The starting design is a nanobody that sits against a helical stretch of its target, a bacterial phytanoyl-CoA dioxygenase family protein. Every structure here is a model, and every binding outcome is a prediction drawn from those models.

Target sequence: MTAGNEDKLRLLKAEYDRDGFVVVRGFLSDAEVRELRIRALPLADRMTSQDHGAGKYKNVIKSLHHYDGYLDAQLKSGKHVQFLEQLLGGEVAGLSVAWFGRPEGDLQGIGPHIDALGREGDSKGGVTIWFALDPVNIKNGCLQYLSGSHREEYANVMPIPNIDQESTDVIAAELEPGDAVVHSARTVHWSGGNHSDEPRDAVSFFYSCPSDSAERQASGFH

Starting design: QLQLQESGPGLVKPSETLSLTCTVSGGSVSSRSSYWGWIRQPPGKGLEWIGHIYYGGFTVYNPSLENRVTISVDTSKNQFSLKLSSVTAADTAVYYCARGNLGSRRFDGNYFDYRGQGTLVTVSS

Folding the sequences together gives this model.
């Protein structure tokens, strides 16, 4: 690792630790984005058509790695795995590959929530890396984060009540194709609907990771 | 340049099977980045998506038609086809074959970036 790469990683880690998420621009090449599209979108299309929309989030399909060998390999050993381990200072274990779609006309968002994983009070954390396959912005349902919320305890409910979505601590993660956002499973986030005239697709990889109990202990339980 | 041409009978009797073929030139039905579909427009109505087929051969169909529809590919002839069984007068429409692209953003908002000229199929006794 060169000195420049170590400095970049330190800055990303500092932002992640402060905010509970970090945007990494240009993480995937155009070719890598195309491959994710080729692998994930047909599966998502088939499963949403067969699901008949009975679930709460019909345009969210999880566990794609069970259905495609490339997505399974990416979950286990994709270049983002080493990056996450460097960012977090410990091993990660792959749990799910998911498609997060917002087709044209899908005006329903996902309300404030956390991605809580494991037993309540356990030592394991969770982390998501979320890849934009299209331009993502407020108009088409980008992820929005309550910055620093990973330091507080929230009930694992959807939606979490009384979240001030207009707070000055809210950050919208607007992305170009191939950009990533990495967030802790404890960070409160949400997304709006797609008010544009084009579909918007993303693929996420979810991991268990080292506990962030040191951060909780350092911040205290006010 | 990619071109799509529909062919098949223009008249089908009720209860029989409508069968159409799309001949692809200037591209390959086996392309990993493409999917191949059928849409139709009944007289005086809007476009209706019938279904499409991805590389590797799996299909997605309009739920309202799925019990009657088969889409398949013949790689040796660079063609793909539609069979719609048990037709009625309600199946009278202009039928289009179409290509979509997985490798880039969708440009026309209906998930296909190329389509054929269309062929009228009339269901009549």
């Amino acid at each position: 690792m060169t000195a420049g790469n170590e400095d970049k990683l330190r800055l990303l880690k500092a932002e992640y630790d402060r905010d509970g998420f970090v945007v990494v621009r240009g993480f995937l090449s155009d070719a890598e984005v195309r491959e994710l599209r080729i692998r994930a979108l047909p599966l998502a299309d088939r499963m949403t058509s067969q699901d008949h929309g009975a679930g709460k989030y019909k345009n969210v399909i999880k566990s794609l790695h069970h259905y495609d060998g490339y997505l399974d390999a990416q979950l286990k050993s994709g270049k983002h795995v080493q990056f996450l381990e460097q960012l977090l200072g410990g091993e990660v274990a792959g749990l799910s590959v998911a498609w997060f779609g917002r087709p044209e006309g899908d005006l329903q968002g996902i309300g404030p929530h956390i991605d809580a994983l494991g037993r309540e009070g356990d030592s394991k954390g969770g982390v998501t890396i979320w890849f934009a396959l299209d331009p993502v912005n407020i108009k088409n349902g980008c992820l929005q984060y309550l910055s620093g919320s990973h330091r507080e305890e929230y009930a694992n409910v959807m939606p979490i009540p009384n979240i001030d979505q207009e707070s000055t601590d809210v950050i919208a993660a607007e992305l170009e194709p191939g950009d990533a956002v990495v967030h802790s499973a404890r960070t409160v986030h949400w997304s709006g609907g797609n008010h544009s005239d084009e579909p918007r697709d993303a693929v996420s990889f979810f991991y268990s990771c080292p506990s962030d109990s040191a951060e909780r202990q350092a911040s205290g339980f006010h | 340049q990619l071109q799509l041409q529909e062919s098949g009978p223009g008249l089908v009797k009720p209860s029989e099977t409508l069968s159409l073929t799309c001949t692809v030139s200037g591209g390959s039905v086996s392309s990993r980045s493409s999917y191949w579909g059928w849409i139709r427009q009944p007289p005086g109505k809007g476009l209706e998506w019938i279904g499409h087929i991805y590389y590797g051969g799996f299909t997605v169909y309009n739920p309202s038609l799925e019990n009657r529809v088969t889409i398949s590919v013949d790689t040796s002839k660079n063609q793909f086809s539609l069979k719609l069984s048990s037709v009625t007068a309600a199946d009278t429409a202009v039928y289009y074959c179409a290509r979509g692209n997985l490798g880039s953003r969708r440009f026309d908002g209906n998930y296909f970036d190329y389509r054929g000229q269309g062929t009228l199929v009339t269901v009549s006794s």

The binder's CDR2 lies along the helical stretch, where His52 and Tyr54 hydrogen-bond to target Asp45, and Phe58 and Val60 rest against target Arg46. In CDR1, Arg32 forms a salt bridge with target Glu35. In CDR3, Leu102 covers target Ile38, Leu41 and Pro42, while Arg105 reaches Pro135 in a target loop. Numbering runs sequentially along each chain and follows no antibody scheme.

Would the L102H candidate bind the target less well than the parent sequence, meaning the best design so far? Yes, it is predicted to bind far less well. Binder Leu102 lies on a nonpolar patch and hydrogen-bonds through its backbone to target Arg37. With histidine the nanobody has no reliable placement, probably because a polar ring suits that patch poorly.

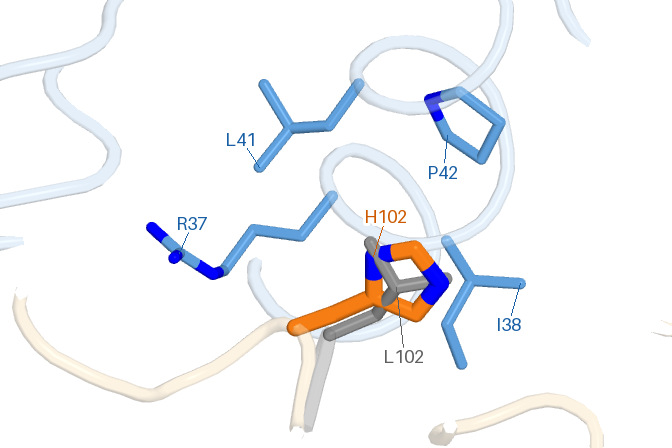
L102H laid onto the parent's pose, with the old side chain gray, the new one orange, and target Arg37, Ile38, Leu41 and Pro42 blue. These views use one predicted model apiece and draw its polar contacts as dashes; some don't hold up in repeat predictions, and the text doesn't count them.

Does R106N make the nanobody bind better? No, predicted binding is much worse. Arg106 in CDR3 only grazes target Glu198 and Pro199, yet asparagine leaves the bound arrangement uncertain. Such light contacts do not explain the loss, though positive charge near an acidic loop may matter.

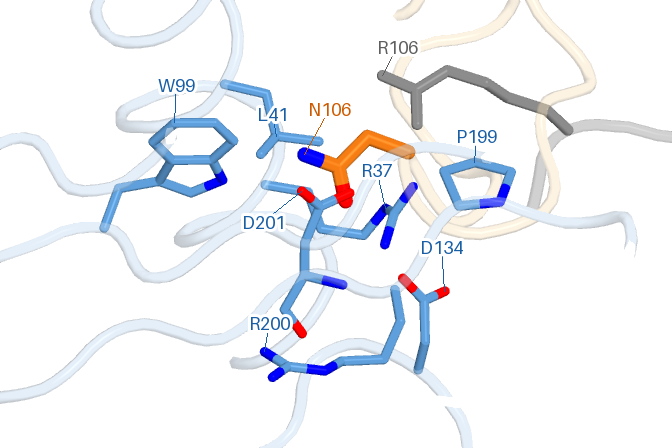
R106N overlaid on the parent's pose, near target Arg37, Asp134, Pro199 and Asp201.

Is binding enhanced by D108R? Yes, it is predicted to be enhanced, and this candidate becomes the parent sequence. Asp108 in CDR3 has no lasting partner, whereas arginine forms a salt bridge with target Glu104 and leans on Pro199. Binder Phe58 also gains contact with target Leu43. A positive side chain seems the better match for these acidic loops.

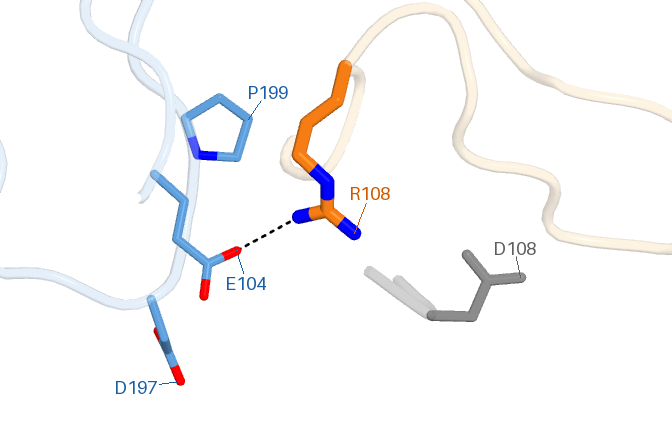
D108R, with the earlier binder laid onto the new pose, beside target Glu104, Asp197 and Pro199.

Would F107G weaken binding? No, it is predicted to bind far better, and the change is carried forward with D108R. Phe107 in CDR3 rests on target Leu41, while glycine only brushes Leu41 and Arg37. Next door, binder Arg108 trades its salt bridge with target Glu104 for one with Asp134 and settles against Asp201, despite coming near the positive Arg37. Removing the ring may give the loop the room or flexibility to sit this way.

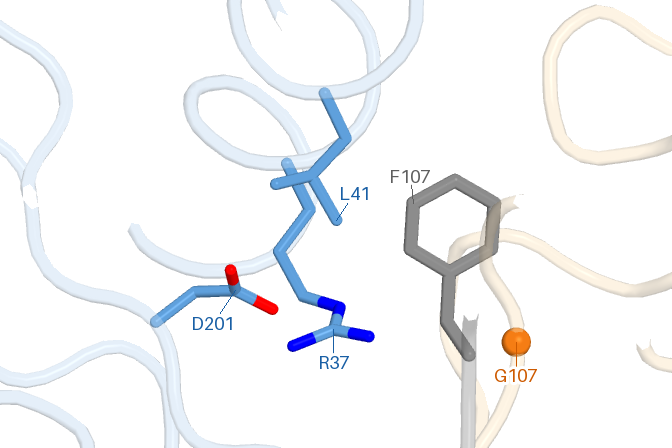
F107G with target Arg37, Leu41 and Asp201.

Does V60K improve binding? No, computed binding falls sharply. Val60 in CDR2 touches target Asp45, so lysine might seem to offer a salt bridge, but no dependable complex emerges. A long, charged side chain may fit badly so close to target Arg46.

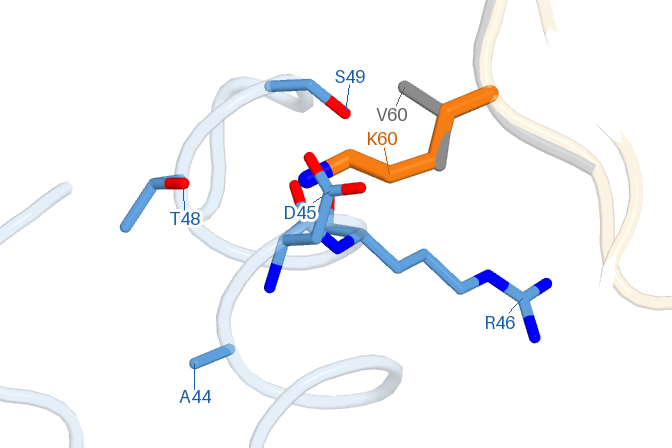
V60K placed on the parent's pose, near target Asp45, Arg46 and Ser49.

Is binding strengthened by Y54D? No, it is predicted to be greatly diminished. Binder Tyr54 lies against target Pro42 and Asp45 and hydrogen-bonds to the latter. With aspartate the nanobody's position becomes uncertain, plausibly because the ring is gone and one acid now faces another.

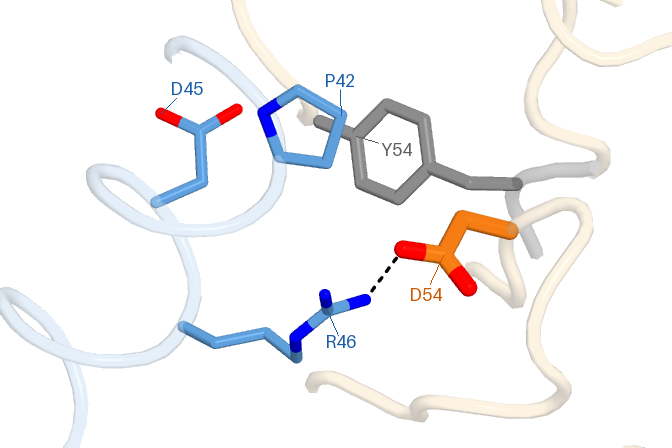
Y54D with target Pro42, Asp45 and Arg46.

Would the G103W candidate bind less well than the parent sequence? Yes, it is expected to bind less well. Gly103 in CDR3 scarcely meets target Arg37, while tryptophan reaches Arg34 and Ile38. The loop gains other contacts too, including a backbone hydrogen bond from binder Gly109 to target Asp45. However, binder Arg106 and Arg108 lose their salt bridges to target Glu198 and Asp134, suggesting that the bulky ring shifts the loop at a net cost.

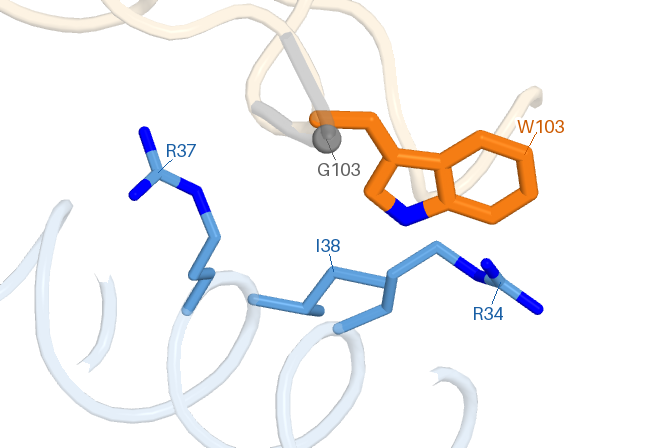
G103W with target Arg34, Arg37 and Ile38.

Does R106I help the nanobody bind? No, modeled binding is far worse. In the current parent sequence, binder Arg106 forms a salt bridge with target Glu198 and a hydrogen bond to the backbone of Asp197. Isoleucine can make neither and holds no stable contact. Binder Arg108 also loses its bridge to target Asp134, so the effect appears to spread along the loop.

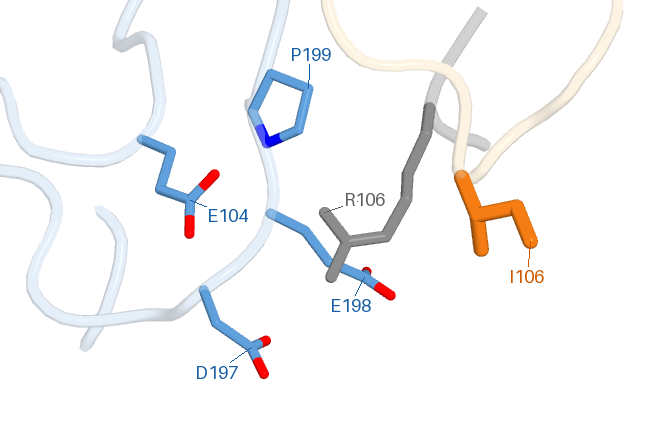
R106I with target Glu104, Asp197, Glu198 and Pro199.

Is binding enhanced by R105Y? No, predicted binding is diminished. By now binder Arg105 bridges both Asp134 and Glu198 of the target and hydrogen-bonds to the backbone of Pro199. Tyrosine covers the same surface and hydrogen-bonds to Glu198, but forms no salt bridges, and binder Arg106 lets go of target Asp197. Filling the space without the charge is apparently not enough.

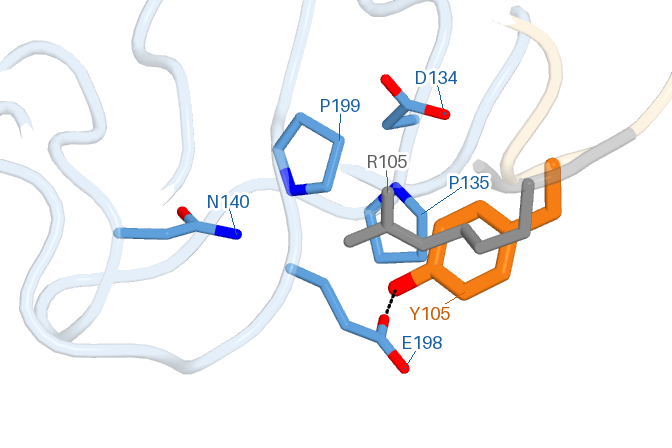
R105Y with target Asp134, Pro135, Glu198 and Pro199.

Would R105K bind less well than the parent sequence? Yes, the prediction is for weaker binding. Lysine keeps the salt bridge with target Glu198 but gives up Asp134, Pro135 and the Pro199 backbone, and binder Arg108 loses its bridge to Asp134 as well. Arginine's broad, branched tip probably joins more partners than lysine's single amino group can.

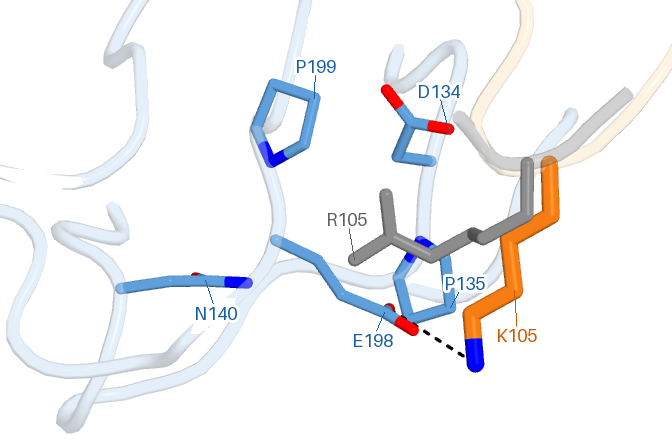
R105K with target Asp134, Pro135, Glu198 and Pro199.

Does R106D make for better binding? No, it is predicted to bind much worse. The binder's salt bridge to target Glu198 gives way to two neighboring negative charges, and binder Arg105 loses its bonds to target Asp134 and Pro199. Repulsion may contribute, but neutral asparagine and isoleucine also fare badly here, so losing arginine is the likelier common cause.

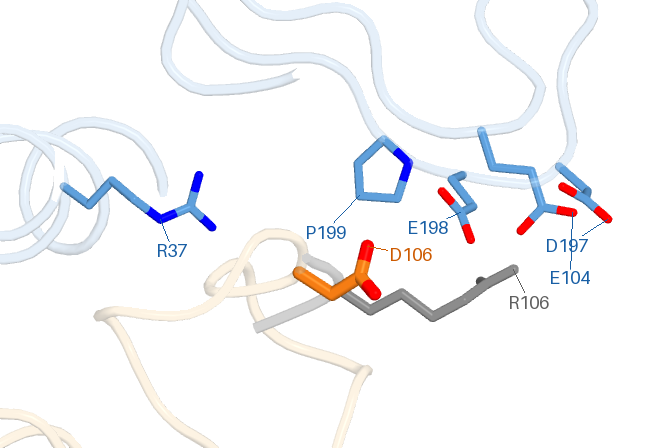
R106D with target Glu104, Asp197, Glu198 and Pro199.

Is binding improved by Y54R? No, computed binding is severely diminished. Arginine could in principle pair with target Asp45, but the candidate finds no convincing position. Since both charges do poorly here, the site seems to need the tyrosine's combination of a ring against target Pro42 and a hydrogen bond to Asp45.

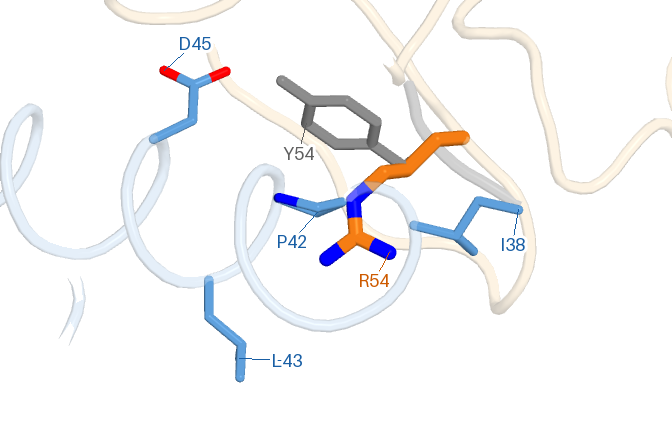
Y54R overlaid on the parent's pose, near target Ile38, Pro42, Leu43 and Asp45.

Would the F58E candidate bind less well? Yes, it is predicted to be weaker. Phe58 in CDR2 lies against target Leu43 and Arg46. Glutamate touches Pro42 and gains a salt bridge with Arg46 but leaves Leu43, while binder Arg106 loses its bridge to target Glu198. Nonpolar cover may be worth more here than a charge pair.

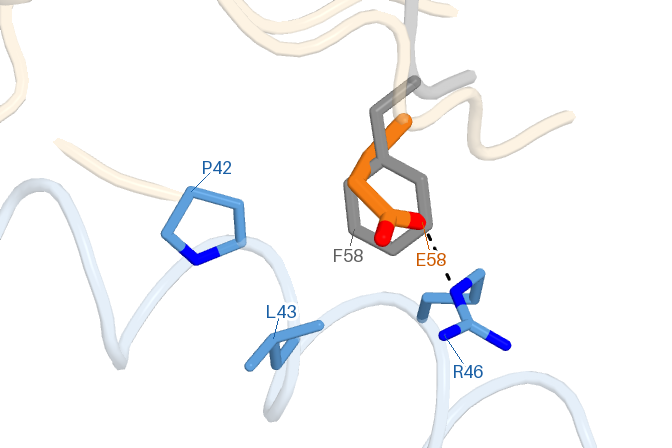
F58E with target Pro42, Leu43 and Arg46.

Do V60I and R105I together make the nanobody bind better? No, expected binding is far worse. Binder Ile60 extends valine's contact with target Asp45 to Arg46 and Ser49. Binder Ile105 touches target Pro135 and Pro177 but forfeits both of arginine's salt bridges, and neighboring Arg106 loses contacts with target Asp197 and Glu198. The other results at position 105 make R105I the likelier cause, although this pair cannot separate the two effects.

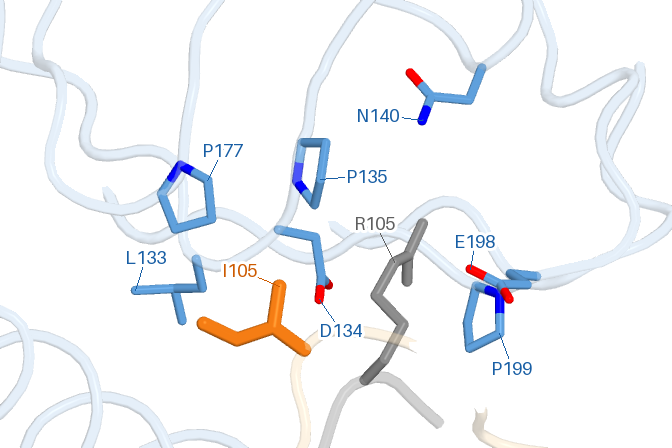
R105I with target Asp134, Pro135, Pro177 and Glu198.

Is binding enhanced by F58I combined with G103L? Yes, it is predicted to be enhanced, and both changes enter the parent sequence. Binder Ile58 keeps phenylalanine's contacts with target Leu43 and Arg46 and adds Pro42. Binder Leu103 reaches target Arg34 and Ile38, which glycine does not. Nearby, binder Leu102 shifts from target Ile38 to Leu41, and Ser33 in CDR1 picks up Ile38. Fuller cover of the helical face may outweigh the lost bridge between binder Arg106 and target Glu198, but neither change can be credited alone.

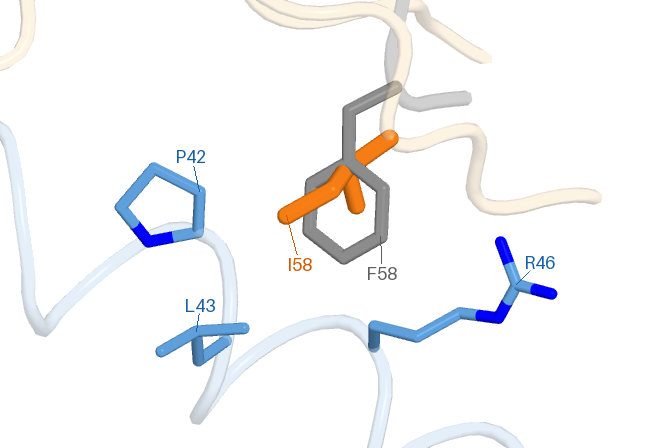
F58I with target Pro42, Leu43 and Arg46.

Would T59W bind less well than this parent sequence? No, it is predicted to bind about as well, and threonine stays. Position 59 in CDR2 hydrogen-bonds to target Arg46 through its backbone with either side chain. Tryptophan also leans on Arg46, with no evident benefit.

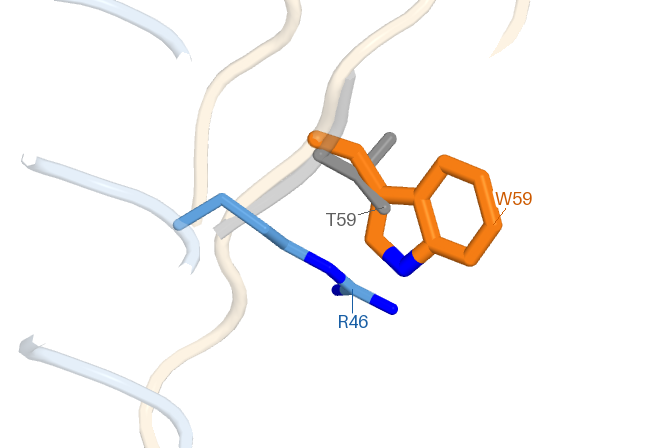
T59W with target Arg46.

The best design overall carries F58I, G103L, F107G and D108R. It is predicted to bind far better than the starting design, and its interface is modeled with confidence.

Final sequence: QLQLQESGPGLVKPSETLSLTCTVSGGSVSSRSSYWGWIRQPPGKGLEWIGHIYYGGITVYNPSLENRVTISVDTSKNQFSLKLSSVTAADTAVYYCARGNLLSRRGRGNYFDYRGQGTLVTVSS

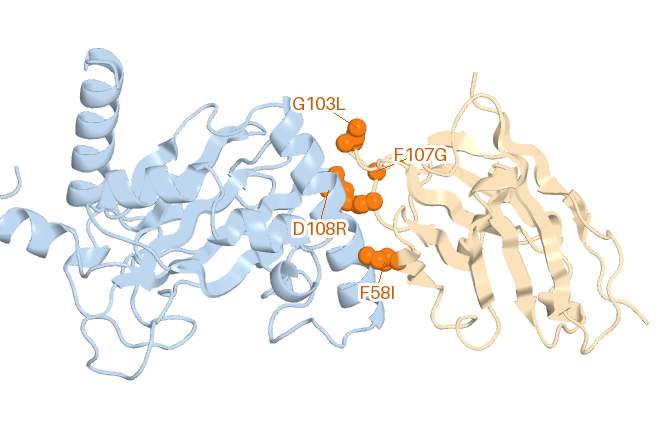
The whole final complex, with the target pale blue, the binder pale orange, and side chains that differ from the start as orange spheres.

The predictions favor a binder that matches two different surfaces. On the target's helical face, from Ile38 to Arg46, they favor leucine at binder position 102, tyrosine at 54 and a compact nonpolar residue such as valine at 60, with Ile58 and Leu103 favored as a pair. Binder Arg32 and His52 supply polar contacts to target Glu35 and Asp45, though neither is varied here.

Facing the target's acidic Glu104, Asp134, Glu198 and Asp201, the predictions favor arginines at binder positions 105, 106 and 108, with glycine at 107. They argue against replacing those arginines, even with lysine at 105, and against charge at 54, 58 or 60, histidine at 102, and large rings at 103 or 107.